Designing a minibinder for a DsbD N-terminal domain

How can a small protein grip a surface made mostly of loops, where prolines and other nonpolar side chains lie among polar groups that need hydrogen bonds once water is displaced? That is the problem posed by this site on a Sphingomonadaceae protein containing a thiol:disulfide interchange protein DsbD N-terminal domain.

Target sequence: MTLMNGAAVSVKRGVILGLAALIAGGGQAWAQAPNGAQTVAWSVAPISLAGKSGRALVQLRGAVRDGWHVYALKQHENGPTPLLVAVEPNLVAQPAGAAAGSAPIVARDAAFNLDTAYYAGNFTISLPVRIKPGAQAGRQTIPISVRFQTCNGQTCQPPKTLHLTADVIAGEGR

Starting binder: MEPEEIDVIVEYKGKEYRAKAKRNEDDTYTFRVDDKEFPFFQMKRGNRIYYFMIPPGKMKKENGKLHVKIE

Backbone model:
């Protein structure tokens, strides 16, 4: 019987899980998002860049965990980290305009002592992209980065960057 | 510039402690009380500096000192 199954996996992550496990005796600490827990579920819809325009909107969906909120695209410079959605450098698609999103809630935020704009539930972000010169036609993927910050009204998690992919049907680049 | 250590005054279970929070590679900080480690992060936005502790504790800067209350 080997007990080695967690040795490589437990590096540094075990400290956080150990703390959360100690709090689990209270029950309610596990219902909150401990350090490293996911506070937003993200998904990206497939798109087509094969049309005459060579343009599409990347549709990013987020579902925010109950009791949490994610900060929206526009924020005061002294406020939380704004949501940033971008297509990363690649051979298929390039930016074609600014991201836009669902209407956010705007309210006084005790964590920042400012009015902030945020989402608390389901939301969408649309990111315009267009086909790059020289792109190959066919089924491909494009890389999408999402930088975001969440809070629960008492405290915040550190800003995080996720790297997602979008499935595309590409046309010939122009 | 992020300091390597930050002095914190910690209220934990009705007792007061003085601790030093040490900077980690990811620019979070960790301090110890009663053989437990507690992380927090510092965030600079515009002309403000925020200190956030991931539950169960709360942080506040009072009288020029960083205070932490842990339930």
């Amino acid at each position: 019987m080997t007990l080695m199954n967690g040795a490589a996996v437990s590096v540094k992550r075990g400290v956080i899980l150990g703390l959360a496990a100690l709090i689990a005796g209270g029950g309610q600490a596990w219902a909150q998002a401990p350090n490293g827990a996911q506070t937003v579920a993200w998904s990206v819809a497939p798109i087509s860049l094969a049309g005459k325009s060579g343009r599409a909107l990347v549709q990013l969906r987020g579902a925010v965990r109950d009791g949490w909120h994610v900060y929206a695209l526009k924020q005061h410079e002294n406020g939380p980290t704004p949501l940033l959605v971008a297509v990363e450098p690649n051979l298929v698609a390039q930016p074609a305009g600014a991201a836009a999103g669902s209407a956010p809630i705007v309210a006084r935020d005790a964590a920042f002592n400012l009015d902030t704009a945020y989402y608390a539930g389901n939301f969408t972000i649309s990111l315009p992209v267009r086909i790059k010169p020289g792109a190959q036609a066919g089924r491909q993927t494009i890389p999408i980065s999402v930088r975001f910050q969440t809070c629960n009204g008492q405290t915040c998690q550190p800003p995080k960057t996720l790297h997602l992919t979008a499935d595309v049907i590409a046309g010939e680049g122009r | 510039m992020e300091p390597e250590e930050i002095d914190v005054i910690v209220e934990y279970k009705g007792k007061e402690y003085r601790a030093k929070a040490k900077r980690n590679e990811d620019d979070t900080y960790t301090f110890r009380v009663d053989d437990k480690e507690f992380p927090f992060f510092q965030m600079k936005r515009g002309n403000r500096i925020y200190y956030f502790m991931i539950p169960p504790g709360k942080m506040k800067k009072e009288n020029g000192k960083l205070h932490v209350k842990i339930e």

The 71-residue binder meets the target mainly through its fourth and fifth strands and the loop joining them. All structures and binding outcomes here come from computation, not experiment. Each candidate mutates the current lead, meaning the best binder so far, and is compared with it.

1. What happens with F41H and M43S? In the starting binder, F41 rests against target C156, Q157 and P158, and M43 against target F112, Q149 and P159. Prediction: The pair is computed to be strongly unfavorable and is dropped. No reliable binding arrangement emerges. Lost nonpolar packing is a plausible cause, though either mutation could be responsible.

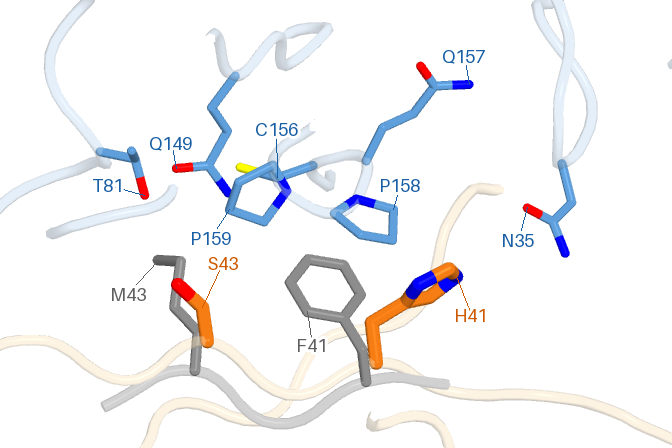
F41H and M43S on the earlier pose near target Q149 and C156 to P159, with old side chains gray, new ones orange and target residues blue. Here and below, any dashes link polar atoms that lie close in one sampled model; only those that persist from model to model count as bonds in the text.

2. How do Q42V and M43Q fare? Binder Q42 has no lasting target contact, while M43 lies against target F112, Q149 and P159. Prediction: This candidate is computed to be favorable and becomes the current lead. The binder shifts, and Q43 hydrogen-bonds to target T81 and Q149 while still touching P159. Glutamine probably suits these polar neighbors by offering an amide at about methionine's reach, although V42, still without steady contact, may contribute indirectly.

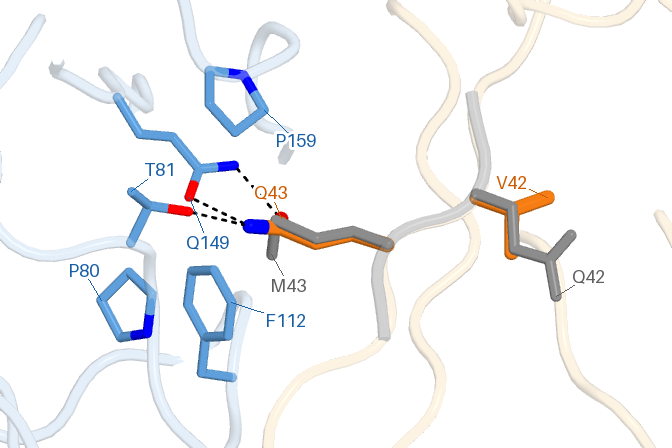
M43Q and Q42V with target T81, F112, Q149 and P159.

3. What follows from Q43A and M53F? Binder Q43 bonds to target T81 and Q149, and the M53 backbone bonds to target T155. Prediction: The change is computed to be strongly unfavorable, so the lead stands. The binder cannot be placed with confidence. Alanine cannot make the amide's hydrogen bonds, which may explain the loss, but the bulky new ring could also matter.

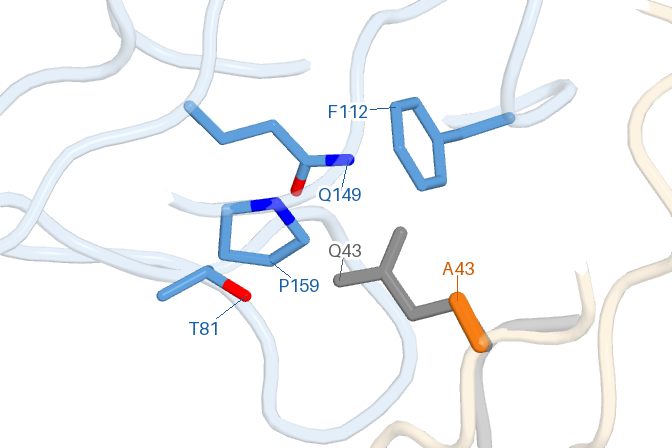
Q43A on the earlier pose, beside target T81, F112, Q149 and P159.

4. What about R45G with R48A? Binder R45 lies along target N78 to P80, bonding to the G79 and P80 backbone. Binder R48 touches target N78 and bonds to the F112 backbone. Prediction: Computed to be strongly unfavorable, this pair is discarded. In a shifted pose, the small replacements only graze the target loop around N78. Binder I54 gains target Q157, but the bonds from binder Q43 to target T81 and binder N47 to target N78 disappear. One or both arginines probably hold the wider interface in position.

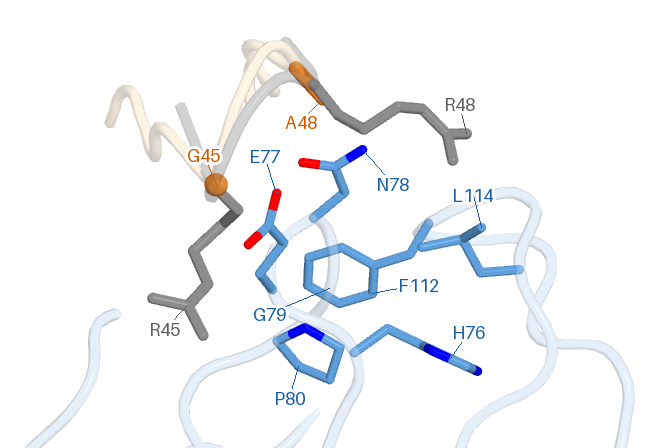
R45G and R48A with target H76 to P80, F112 and L114.

5. What do I6F and F52L do? Binder I6, in the first strand, has no steady target partner, whereas F52 contacts target A111, F112, T155 and C156. Prediction: Together they are computed to be strongly unfavorable, and neither is kept. With no dependable pose, contacts cannot explain why. A larger residue at position 6 might disturb the binder's own fold.

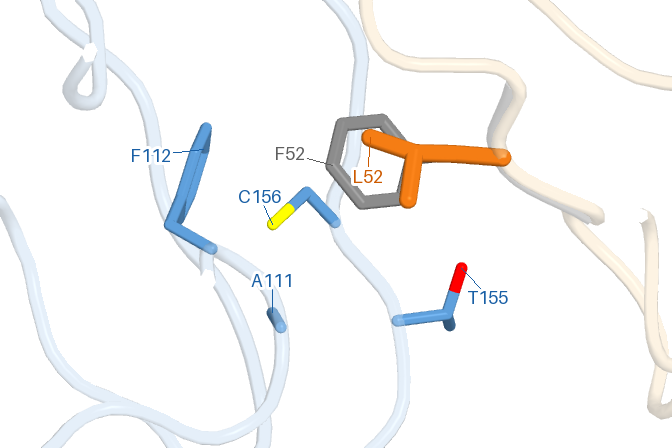
F52L on the earlier pose, among target A111, F112, T155 and C156.

6. How does the binder respond to N47T and I54M? Its loop residue N47 hydrogen-bonds to target N78 through backbone and side chain, while I54 has no consistent contact in the current lead. Prediction: The result is computed to be favorable, and both mutations carry forward. T47 preserves the bonding to target N78, and M54 reaches target W68. Flexible methionine may add useful packing, though its effect is not isolated.

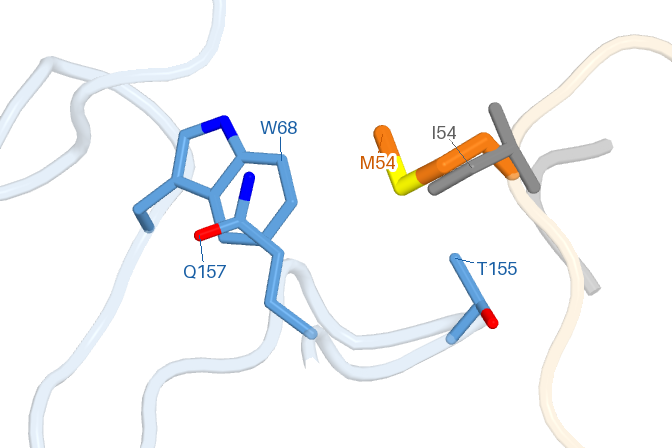
I54M with target W68, T155 and Q157.

7. Where do F41Q and T47Y take the design? Binder F41 covers target C156 to P158, and T47 bonds to target N78. Prediction: The lead stays, as this candidate is computed to be strongly unfavorable. Its placement is uncertain. Glutamine may be a poor substitute for a flat nonpolar ring, or tyrosine may be too large for the binder loop.

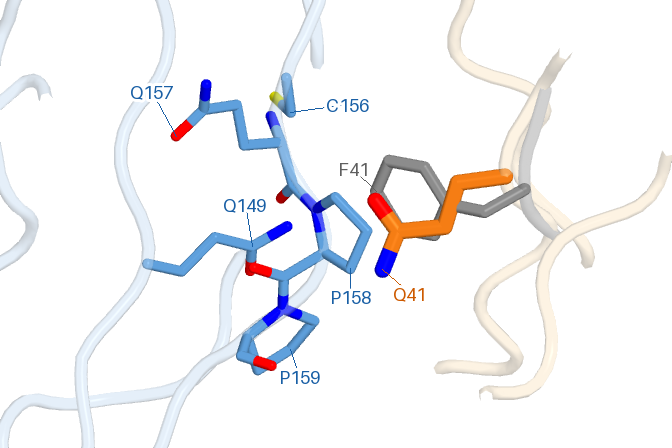
F41Q on the earlier pose, near target Q149 and C156 to P159.

8. What is the effect of R45E and M54L? Binder R45 engages target N78 to P80, and M54 leans on target W68. Prediction: These mutations are computed to be strongly unfavorable and are set aside. No trustworthy pose results. Glutamate cannot donate hydrogen bonds to backbone carbonyls as arginine does, a likely liability, although leucine's share is unknown.

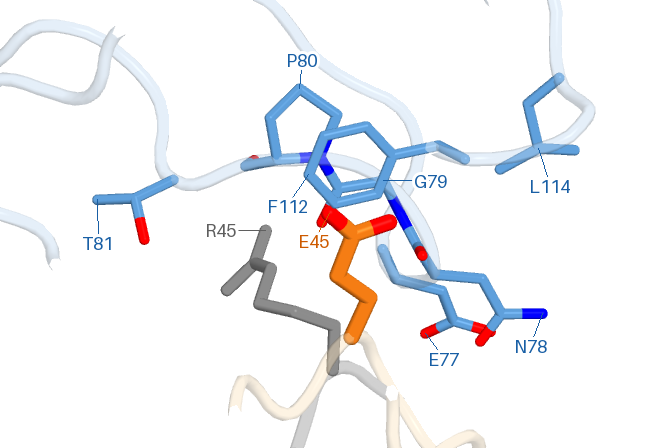
R45E on the earlier pose, beside target E77 to T81, F112 and L114.

9. How do F52N and M53K compare with the current lead? Binder F52 sits against target A111, F112, T155 and C156, and the M53 backbone bonds to target T155. Prediction: The combination is computed to be unfavorable and is not adopted. N52 only brushes target C156, K53 retains the backbone bond, and binder M54 moves from target W68 to P158. Lost hydrophobic packing at position 52 seems the likelier cause.

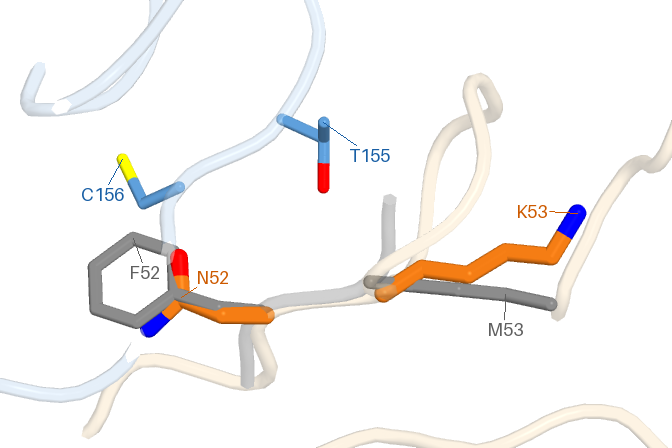
F52N and M53K near target T155 and C156, with the old binder laid onto the new pose.

10. What comes of Q43T and G46L? Binder Q43 bonds to target T81 and Q149, while G46 shares a backbone hydrogen bond with target E77. Prediction: This pairing is computed to be unfavorable, leaving the lead unchanged. The binder adopts a different pose, with T43 just grazing target E88 and L46 lacking a steady partner. Threonine may be too short to replace glutamine, or the turn may need glycine's flexibility.

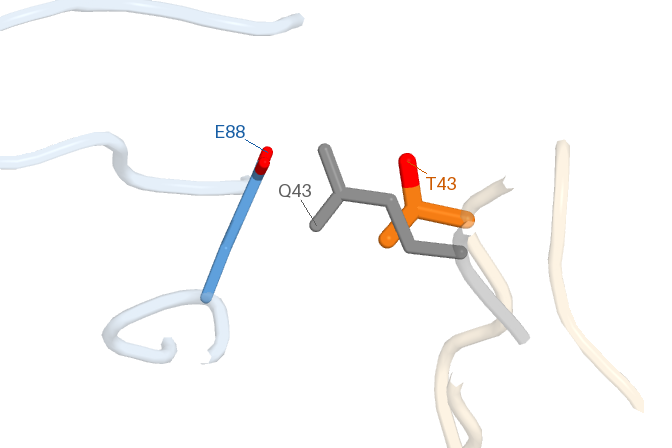
Q43T near target E88, with the old binder laid onto the new pose.

11. What happens with D34E and P55Q, both in binder loops? D34 makes no regular target contact, and P55 lightly touches target Q154 and T155. Prediction: The candidate is computed to be favorable and takes over as the current lead. E34 finds no steady partner, and Q55 only skims target T155. Binder M54 trades target W68 for P158, while binder F52 loses target T155. These contacts do not clearly explain the gain.

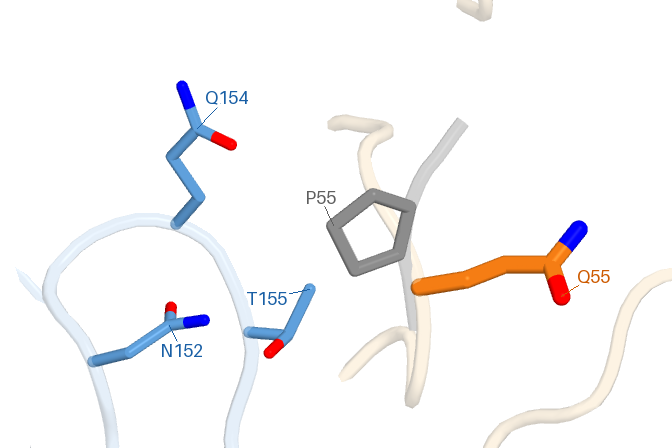
P55Q with target N152, Q154 and T155.

12. What if Q43M and Q55P restore the starting residues? Binder Q43 bonds to target T81 and Q149 and touches P159, while Q55 skims target T155. Prediction: The reversal is computed to be strongly unfavorable, so both glutamines stay. M43 rests against target F112, Q149 and P159 without those hydrogen bonds. As the pose shifts, binder R45 bonds to the target H76 backbone but stops packing against P80, and binder M54 leaves target P158. Alongside candidate 2, this suggests a preference for glutamine at 43, though neither comparison isolates it.

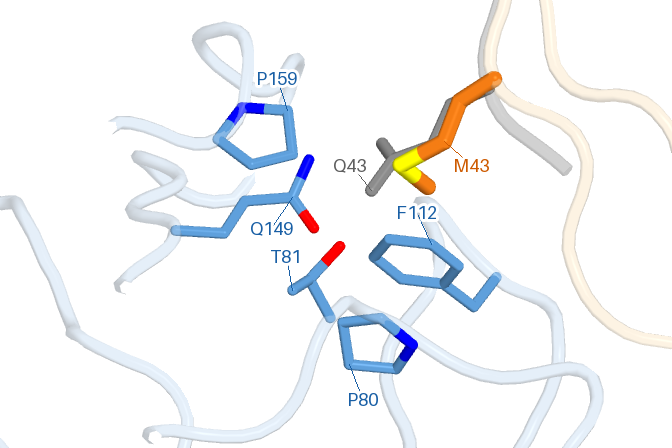
Q43M near target T81, F112, Q149 and P159, with the old binder laid onto the new pose.

13. How do F41V and R48L fare? Binder F41 lies over target C156 to P158. Binder R48 contacts target N78 and L114 and bonds to the F112 backbone. Prediction: The mutations are computed to be strongly unfavorable and go no further. No convincing complex forms in the model. Nonpolar character alone appears insufficient, since valine lacks the ring's reach and leucine lacks arginine's side-chain donors.

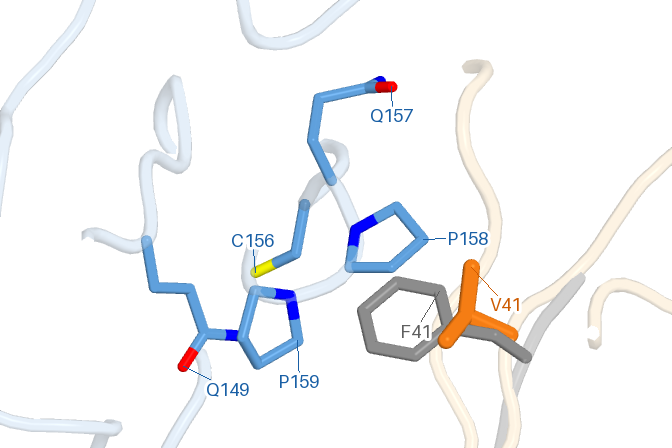
F41V on the earlier pose, near target Q149 and C156 to P159.

14. What does F52L do when paired with E71K? Binder F52 now touches target A111, F112 and C156, and the terminal E71 has no stable contact. Prediction: The effect is computed to be roughly neutral, and the lead is retained. L52 still meets target F112 and C156, so leucine apparently supplies enough packing. This casts suspicion on I6F in candidate 5, although the surrounding sequence also differs.

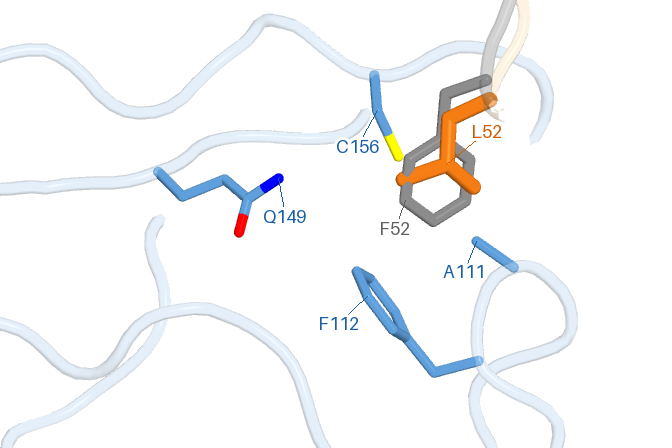
F52L with target A111, F112, Q149 and C156.

15. What results from T28V and N63D? Binder T28, in the third strand, grazes target P158, and loop residue N63 has no persistent contact. Prediction: Computed to be about neutral, the pair is not carried forward. The pose shifts, but V28 still only grazes target P158 and D63 gains no partner. Both positions seem peripheral.

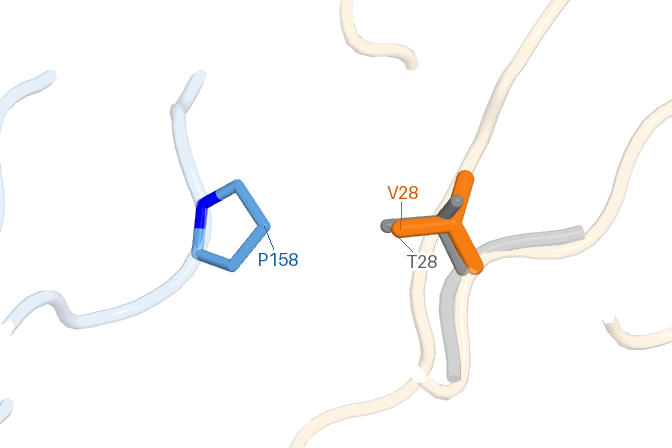
T28V beside target P158.

The best design overall is candidate 11, carrying D34E, Q42V, M43Q, N47T, I54M and P55Q. It is computed to be far more favorable than the start, with a confidently predicted interface.

Final sequence: MEPEEIDVIVEYKGKEYRAKAKRNEDDTYTFRVEDKEFPFFVQKRGTRIYYFMMQPGKMKKENGKLHVKIE

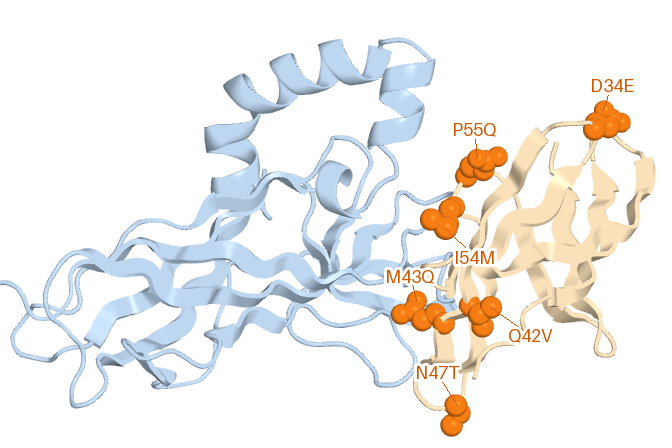
The final complex, with the target pale blue, the binder pale orange and side chains that differ from the start shown as orange spheres.

For this target, the predictions favor hydrogen bonding flanked by nonpolar packing. Binder position 43 does best with glutamine, whose amide reaches target T81 and Q149. Arginines at 45 and 48 donate to the target backbone at G79, P80 and F112. Between them, binder G46 pairs with the backbone of target E77, and a small polar residue at 47, threonine or asparagine, bonds to target N78. Binder Y50, never varied, links target N78 and F112.

The modelled packing favors phenylalanine at 41 against target C156 to P158, and phenylalanine or leucine at 52 against target F112 and C156. Nearby in the final design, binder M53 pairs backbone to backbone with target C156, and binder M54 rests on target P158.

The predictions discourage shortening Q43 or making it nonpolar, removing the arginines, crowding the turn at 46 and 47, placing smaller or polar residues at 41, and making 52 polar. Because every candidate changes two residues, each of these single-position preferences remains an inference.